# Editing a nanobody against a candidate ThiS protein

The target is a candidate ThiS protein from Burkholderiales.

Target sequence: MIAITLNHERVPLEDGATLASLIASLPEAPAALATAVNGDFVPRARRPEVVLRDGDAVMTFEPITGG

Starting nanobody, numbered sequentially along the chain: QVQLVESGGGLVQPGGSLRLSCAASGSTSSIFYRGWYRQAPGKQRELVAHIYNNGNAAYADSVKGRFTISRDNAKNTVYLQMNSLKPEDTAVYYCNEERYRFPTGDDPSGSGSTSWGQGTQVTVSS

Here is the predicted structure of the unmutated complex.
Amino acid sequence: MIAITLNHERVPLEDGATLASLIASLPEAPAALATAVNGDFVPRARRPEVVLRDGDAVMTFEPITGG
Amino acid sequence: QVQLVESGGGLVQPGGSLRLSCAASGSTSSIFYRGWYRQAPGKQRELVAHIYNNGNAAYADSVKGRFTISRDNAKNTVYLQMNSLKPEDTAVYYCNEERYRFPTGDDPSGSGSTSWGQGTQVTVSS
Repeated sequence: MIAITLNHERVPLEDGATLASLIASLPEAPAALATAVNGDFVPRARRPEVVLRDGDAVMTFEPITGG
Repeated sequence: QVQLVESGGGLVQPGGSLRLSCAASGSTSSIFYRGWYRQAPGKQRELVAHIYNNGNAAYADSVKGRFTISRDNAKNTVYLQMNSLKPEDTAVYYCNEERYRFPTGDDPSGSGSTSWGQGTQVTVSS
């Protein structure tokens, strides 16, 4: 088990979890969700390549609507 | 709001097996993971296993290879198959459900929340 933070919430994950697997494990994730790990933006196509480590900080961002 | 009811505990000899069930009522669509914790007398409650929304499972090292977590979404039930039981597995087993909501402009206080069952006793003794 590892622990990361997701939007400042401590979240337990299985060893070897990727950013892609984290997002897939969450309920009702928006399709246009943007993500960053430790302050570095991670495009959706690269999420499977990012293996999360204990203590990583994951942030999500919702696309701004209208303006 | 969600109610979790554990069942399947009991007395079993070392090397035996038990299957725990955790039925949920009032469940929401915001479930992140469900799982099992246990607490032995004089010890802190410890993680046993989680099953995540995507079907992945995580286990405590002390139970890997002996316990299997699974779910039946149609029945809103999570199971813990406990094989090769040892006296040190003796504890009250609690199920839990962790929910998660993404922060949004409409709900900037999005966060996780946890629900617990009442527990079921597992005793492994000769």

All structures and effects on binding are computed estimates that have not been tested by experiment.

## 1. p.Asn54Gly/p.Gly105Asn

What happens when the binder trades an asparagine for glycine in CDR2 and does the reverse in CDR3?

Result: The variant ranks lower than the starting design, which remains the incumbent. Asn54 lies against target Ser25 and hydrogen-bonds to the backbone of target Ser21, while Gly105 only grazes target Glu62. The variant cannot be placed reliably on the target. Losing the Asn54 side chain may be costly, but the two edits cannot be separated.

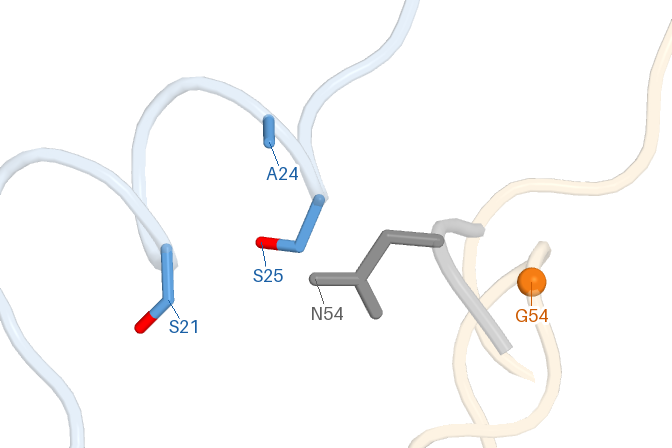
The p.Asn54Gly edit overlaid near target Ser21, Ala24 and Ser25, with the old side chain gray, the new one orange and target residues blue. Each close-up shows one of several predicted models, with close polar atoms joined by dashes; the discussion ignores those that don't recur across predictions.

## 2. p.Ser29Val/p.Pro103Asp

How does the binder respond to valine in CDR1 and aspartate in CDR3?

Result: Predicted affinity falls, and both edits are dropped. In the incumbent, Ser29 brushes target Pro27 and Glu28, and Pro103 rests on target Asn7. The variant has no dependable pose. Aspartate may be unwelcome on a face that includes acidic target Glu62, although valine could also be responsible.

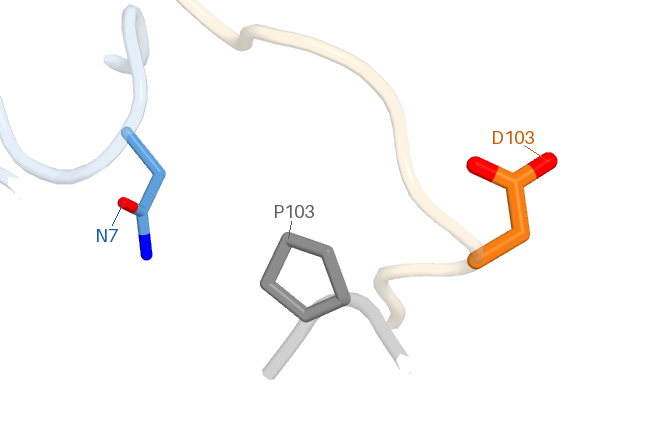
The p.Pro103Asp edit overlaid beside target Asn7.

## 3. p.His50Trp

What does a larger ring do at the start of CDR2?

Result: This variant ranks lower and is set aside. Binder His50 sits against target Pro12. Aromatic rings often pair well with proline, but the bulkier tryptophan may not fit here. With no trustworthy pose for the variant, crowding is only an inference.

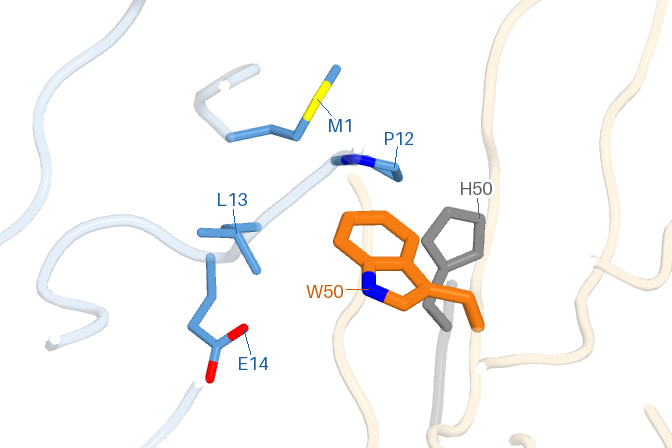
The p.His50Trp edit with target Met1, Pro12, Leu13 and Glu14.

## 4. p.Ser109Gly

Does removing a small CDR3 side chain matter?

Result: The variant ranks higher and becomes the incumbent. Neither serine nor glycine at 109 keeps steady contact with the target. Nearby, however, binder Ser111 gains backbone and side-chain hydrogen bonds to target Glu9. Glycine permits backbone angles that other residues resist, which may help the loop settle against this acidic residue.

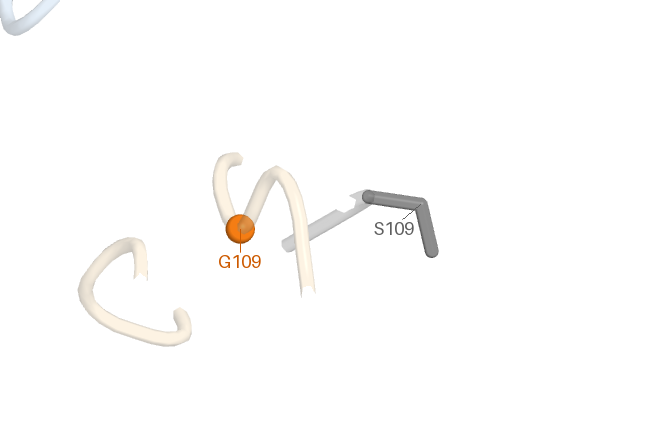
The p.Ser109Gly edit in superimposed models, with no target residue close enough to draw.

## 5. p.Tyr52Gln

How does glutamine compare with tyrosine in CDR2?

Result: Predicted affinity falls sharply, so Tyr52 stays. It presses against target Pro12 and Leu13 and hydrogen-bonds to the backbone of both. Glutamine can also form hydrogen bonds, but it is flexible and lacks a broad, flat surface, and the variant's placement is uncertain. The site probably depends on tyrosine's combination of a rigid ring and a well-positioned hydroxyl.

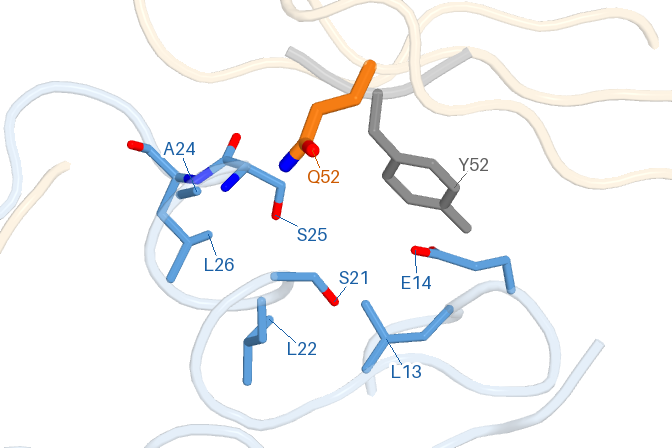
The p.Tyr52Gln edit overlaid near target Leu13, Glu14, Ser21, Ser25 and Leu26.

## 6. p.Ile31Val/p.Ala58Leu/p.Glu98Arg/p.Pro108Tyr

What comes of editing all three CDRs at once?

Result: The combination ranks higher, and all four edits are carried forward. In CDR2, Ala58 touches target Met1 and Glu14, while the longer Leu58 also reaches Pro12 and Leu13, covering more hydrophobic surface. In CDR3, Glu98 has no stable contact, but Arg98 forms a salt bridge with target Glu9 and a hydrogen bond to the backbone of target Arg10.

Val31 keeps isoleucine's light touch on target Pro27 but not on Ser25. Tyr108 skims target Asn7, where proline had no lasting contact. Elsewhere, binder Tyr33 leaves target Pro12, Asn53 leaves target Ser25, and Tyr52 loses its hydrogen bond to target Leu13. Leu58 and Arg98 offer the most plausible explanations for the gain, though neither is tested alone.

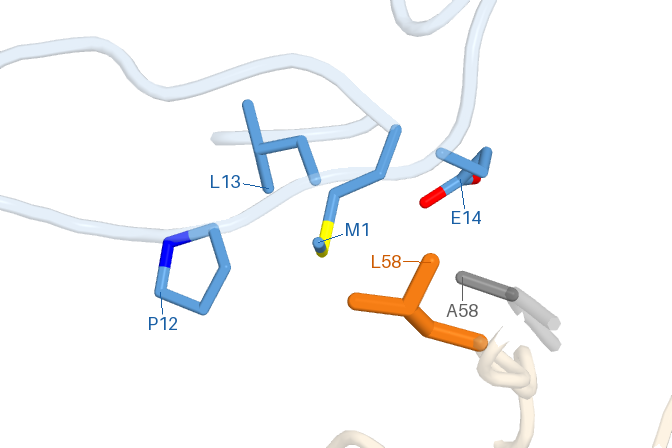
The p.Ala58Leu edit with target Met1, Pro12, Leu13 and Glu14.

## 7. p.Asp107Asn

What is the effect of neutralizing an aspartate in CDR3?

Result: Predicted affinity rises, giving a new incumbent. Position 107 has no persistent target contact before or after the edit, but other contacts shift. Binder Asn53 returns to target Ser25, Asn54 hydrogen-bonds to the target Ser21 backbone while leaving Ala24, and Tyr108 settles on target Phe61. Binder Phe102 and Pro103 lose their packing against target Thr60 and Asn7, respectively.

Asparagine has nearly the shape of aspartate without the charge. Reduced repulsion from the target's glutamates is therefore a reasonable guess, although no direct contact demonstrates it.

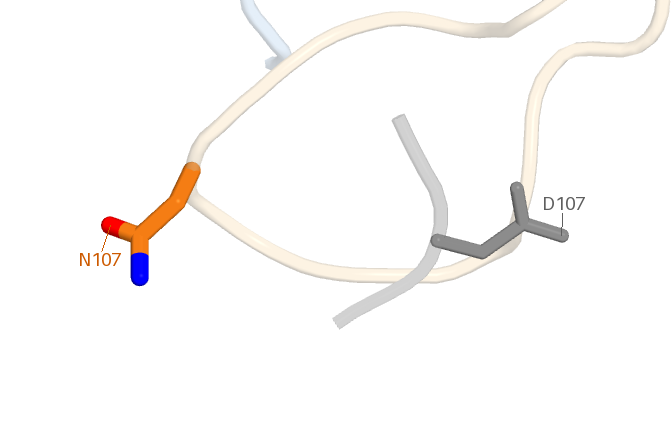
The p.Asp107Asn edit in superimposed models, with no target residue within drawing range.

## 8. p.Ala57Ile/p.Pro103Gly

How does the binder fare with more bulk in CDR2 and more flexibility in CDR3?

Result: The pair ranks higher, and both edits join the incumbent. Ile57, like alanine, only grazes target Glu14. Pro103 has no steady contact at this stage, and Gly103 comes just within reach of target Glu62. Binder Tyr52 gains packing on target Ser25 and Asn54 on target Ala24, while Asn53 leaves Ser25 and Asn54 gives up its bond to Ser21.

The edited residues touch too little to explain the gain. Either might act by adjusting the shape of its loop.

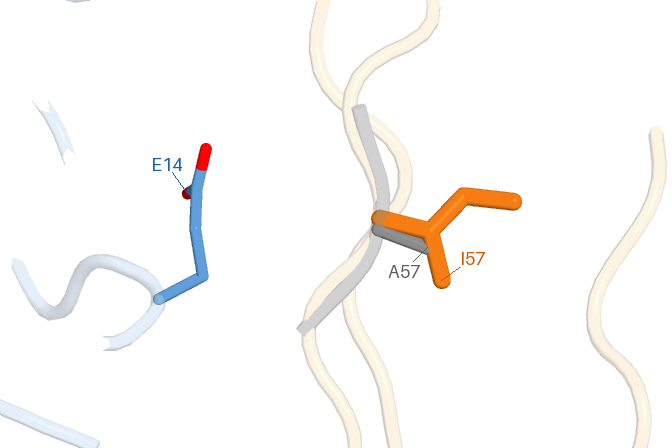
The p.Ala57Ile edit beside target Glu14.

## 9. p.Tyr108Thr

Does the size of the side chain at CDR3 position 108 matter?

Result: The ranking is essentially unchanged, and the incumbent keeps Tyr108. Tyrosine now makes only glancing contact with target Thr60, and threonine is similarly marginal against target Met59 and Thr60. The ring appears to contribute little.

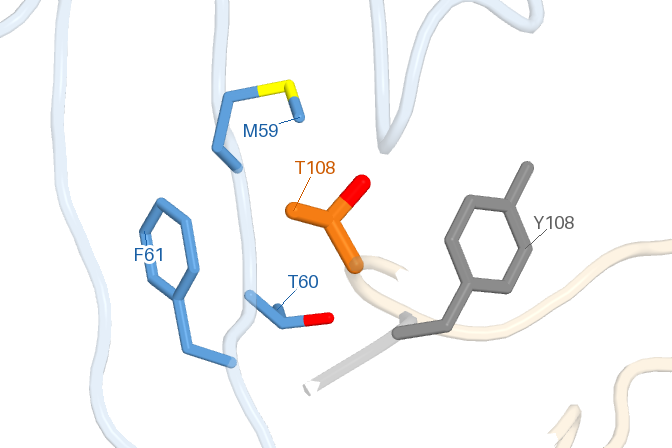
The p.Tyr108Thr edit with target Met59, Thr60 and Phe61.

## 10. p.Arg101Ser

What follows from replacing a CDR3 arginine with a small, neutral residue?

Result: Predicted affinity holds about level, and the edit is not adopted. Neither side chain engages the target consistently, even though binder neighbors Tyr100 and Phe102 both do. Positive charge at this position seems to offer little.

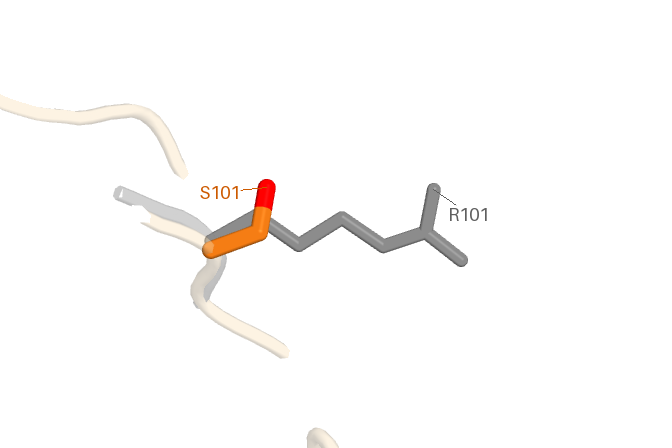
The p.Arg101Ser edit, with no target residue near enough to show.

## 11. p.Gly105Ser

What does adding a small polar side chain do in the middle of CDR3?

Result: The variant ranks alongside the incumbent, which is retained. Gly105 has no regular contact, and serine just brushes target Glu62. Binder Tyr108 also gains packing against target Pro30, Leu33 and Glu62. These additions bring no clear predicted benefit, so a larger contact area need not mean a better design.

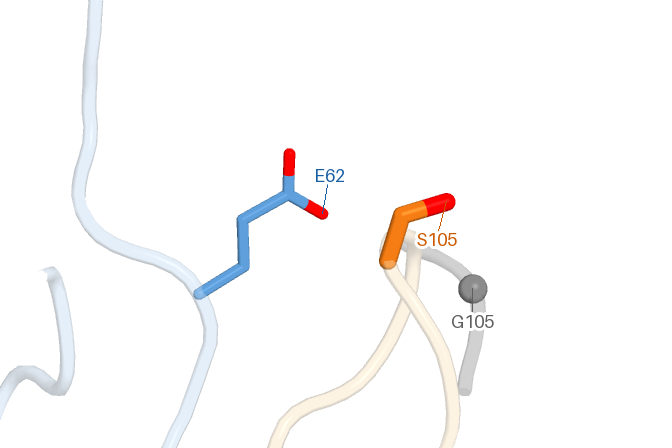
The p.Gly105Ser edit beside target Glu62.

## 12. p.Tyr100Lys

How does a positive charge compare with an aromatic ring at CDR3 position 100?

Result: Predicted affinity falls, and Tyr100 is kept. Tyrosine lies against target Leu6, Leu26 and Pro27 and hydrogen-bonds to target Asn7. Lysine retains only Pro27 from this set and forms a salt bridge with target Glu9. Binder Phe32 picks up target Leu6, but Arg98 loses its hydrogen bond to the target Arg10 backbone, and the Gly112 backbone loses its bond to Glu9.

The new salt bridge apparently cannot repay the lost packing and hydrogen bonds. Lysine may also compete with Arg98 for the same glutamate.

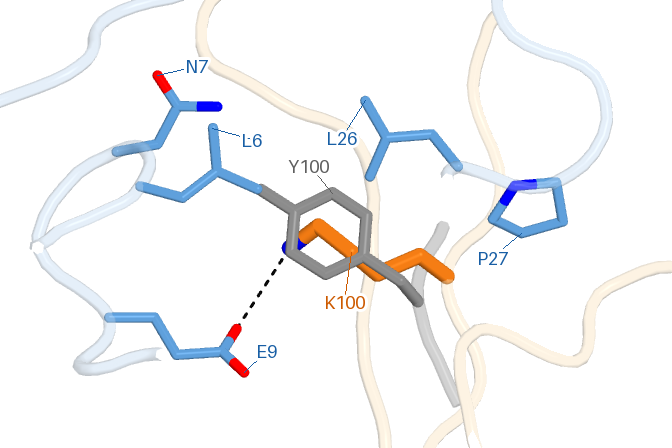
The p.Tyr100Lys edit with target Leu6, Asn7, Glu9, Leu26 and Pro27.

## 13. p.Arg99Lys/p.Arg101Ser

What happens when two CDR3 arginines are replaced together?

Result: The ranking hardly moves, so neither edit is taken up. The old and new residues at both positions lack stable target contacts. Lysine preserves the charge at 99, and the outcome agrees with the earlier tolerance for serine at 101.

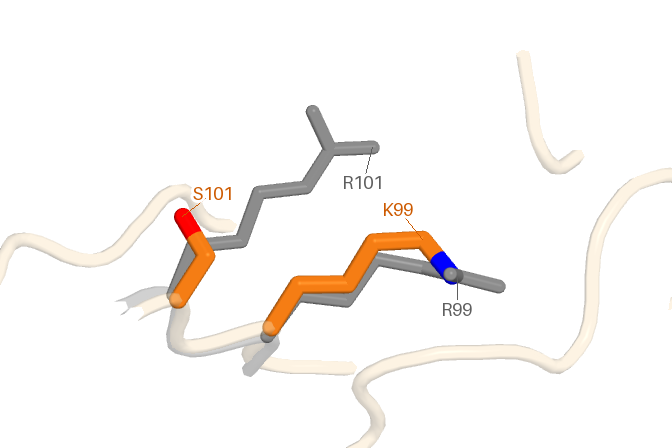
The p.Arg99Lys/p.Arg101Ser edits, with no target residue close enough to appear.

## 14. p.Tyr100His

What does a smaller aromatic ring do at position 100?

Result: Histidine ranks lower, leaving the incumbent in place. It still meets target Leu26 and Pro27 but loses tyrosine's packing on Leu6 and hydrogen bond to Asn7. Lysine loses those same interactions, which suggests that reaching this part of the target matters and that aromatic character alone is insufficient.

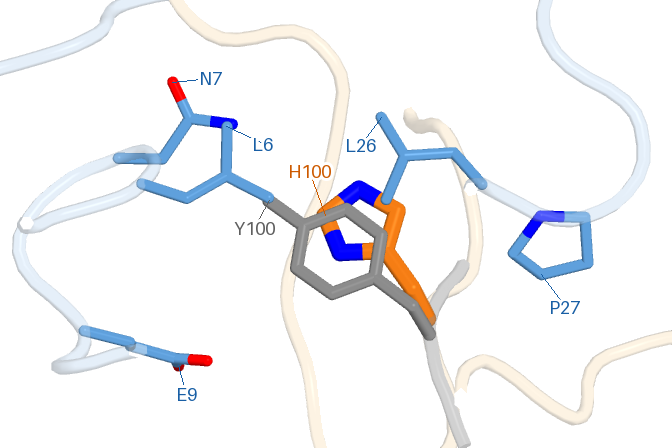
The p.Tyr100His edit with target Leu6, Asn7, Glu9, Leu26 and Pro27.

## 15. p.Asn107Arg

How does the binder respond when CDR3 position 107 goes from neutral to positive?

Result: Predicted affinity stays about the same, and Asn107 remains. Asparagine has no steady partner, while arginine approaches target Glu62 without forming a salt bridge. Binder Tyr52 also loses its packing on target Ser25. Taken with variant 7, this suggests that avoiding negative charge here matters more than adding positive charge.

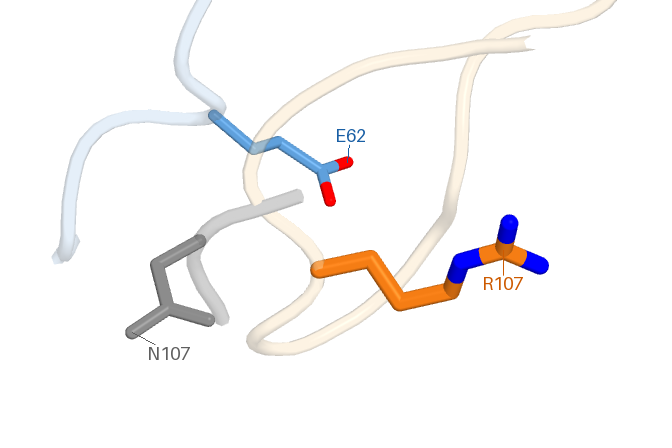
The p.Asn107Arg edit beside target Glu62.

## 16. p.Ser29Glu

What does an acidic residue do in CDR1?

Result: The variant ranks about level with the incumbent and is not carried forward. Serine lightly touches target Pro27 and Glu28, whereas glutamate makes no consistent contact. This peripheral position seems to tolerate a negative charge, perhaps because the side chain can stay in solvent.

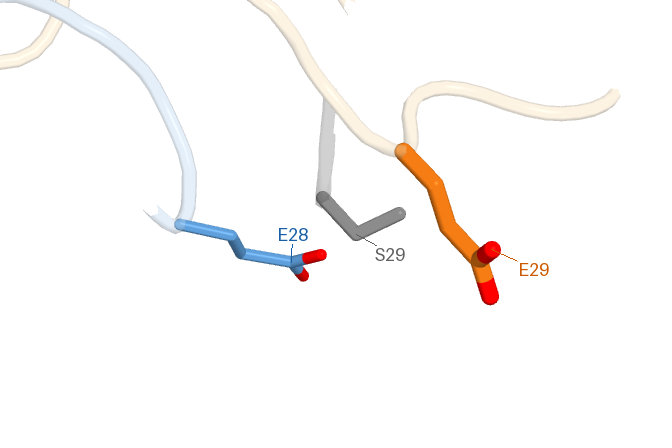
The p.Ser29Glu edit near target Glu28.

## 17. p.Ser30Gly/p.Tyr52Trp/p.Asn56Asp/p.Tyr100Trp

What comes of two tryptophans combined with a CDR1 glycine and a CDR2 aspartate?

Result: The variant ranks far lower, and the incumbent stands. Trp52 spreads over target Val11, Pro12, Leu13 and Ser25 but lacks tyrosine's hydrogen bond to the Pro12 backbone. Trp100 keeps tyrosine's packing and extends it to target Asn7 and Glu9, yet loses the hydrogen bond to Asn7. Asp56 gives up asparagine's bond to target Glu14, whose charge may now repel it. Gly30 stays peripheral, grazing target Glu28 as well as Pro27.

Elsewhere, binder Asn54 leaves target Ala24. New hydrogen bonds link binder Ser29 to target Glu28, and the backbones of binder Gly109 and Gly110 to target Thr60 and Asn7, respectively. The lost bonds at 52, 56 and 100 plausibly outweigh these gains, but no single edit can be blamed.

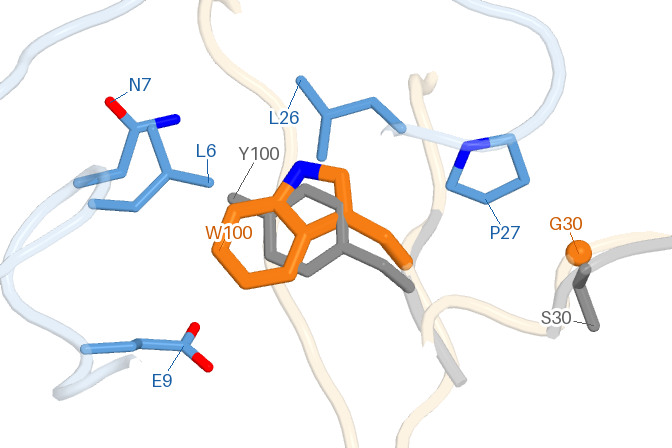
The p.Tyr100Trp/p.Ser30Gly edits with target Leu6, Asn7, Glu9, Leu26 and Pro27.

## The final design

Variant 8 is the best overall, ranking far higher than the start and having a confidently predicted interface. It carries p.Ile31Val/p.Ala57Ile/p.Ala58Leu/p.Glu98Arg/p.Pro103Gly/p.Asp107Asn/p.Pro108Tyr/p.Ser109Gly.

Final sequence: QVQLVESGGGLVQPGGSLRLSCAASGSTSSVFYRGWYRQAPGKQRELVAHIYNNGNILYADSVKGRFTISRDNAKNTVYLQMNSLKPEDTAVYYCNERRYRFGTGDNYGGSGSTSWGQGTQVTVSS

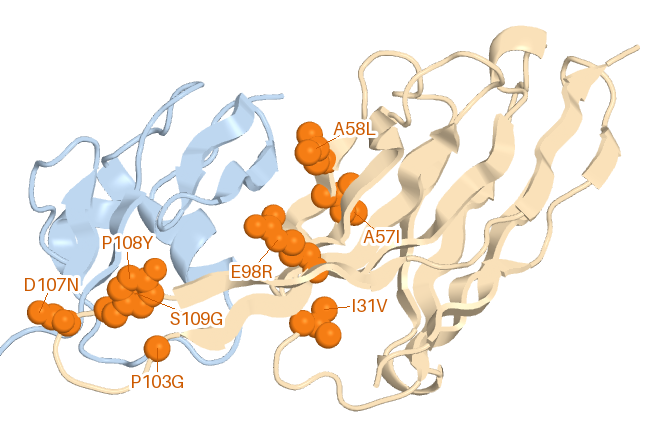
The whole final complex, with the target pale blue, the binder pale orange and side chains that differ from the start as orange spheres.

## What this target wants from a binder

The predictions favor tyrosine at binder positions 52 and 100, where it combines packing with a hydrogen bond. Tyr52 covers target Leu13 and Ser25 and bonds to the Pro12 backbone. Tyr100 covers target Leu6, Leu26 and Pro27 and bonds to Asn7.

Around these anchors, the favored model has a compact His50 against target Pro12, a hydrophobic Leu58 across target Met1 and Pro12 through Glu14, and a neutral Asn56 bonded to Glu14. Target Glu9 pairs with the positive charge of binder Arg98 and with the Gly112 backbone. Binder Asn54 rests on target Ala24 and Ser25. The support for Asn54, Asn56, Leu58 and Arg98 comes from contacts and combined edits only.

Three unedited binder residues supply further hydrophobic packing: Phe32 on target Val11, Ser25 and Leu26, framework Leu47 on target Met1, and Phe102 on target Leu26, Glu28 through Pro30, Leu33 and Thr60.

Away from direct contact, the predictions favor glycine at binder position 109 and a non-acidic residue at 107, while positions 29, 99, 101, 105 and 108 tolerate some change. They argue against tryptophan at 50, against replacing either anchoring tyrosine, and against giving up well-placed hydrogen bonds for extra bulk or charge.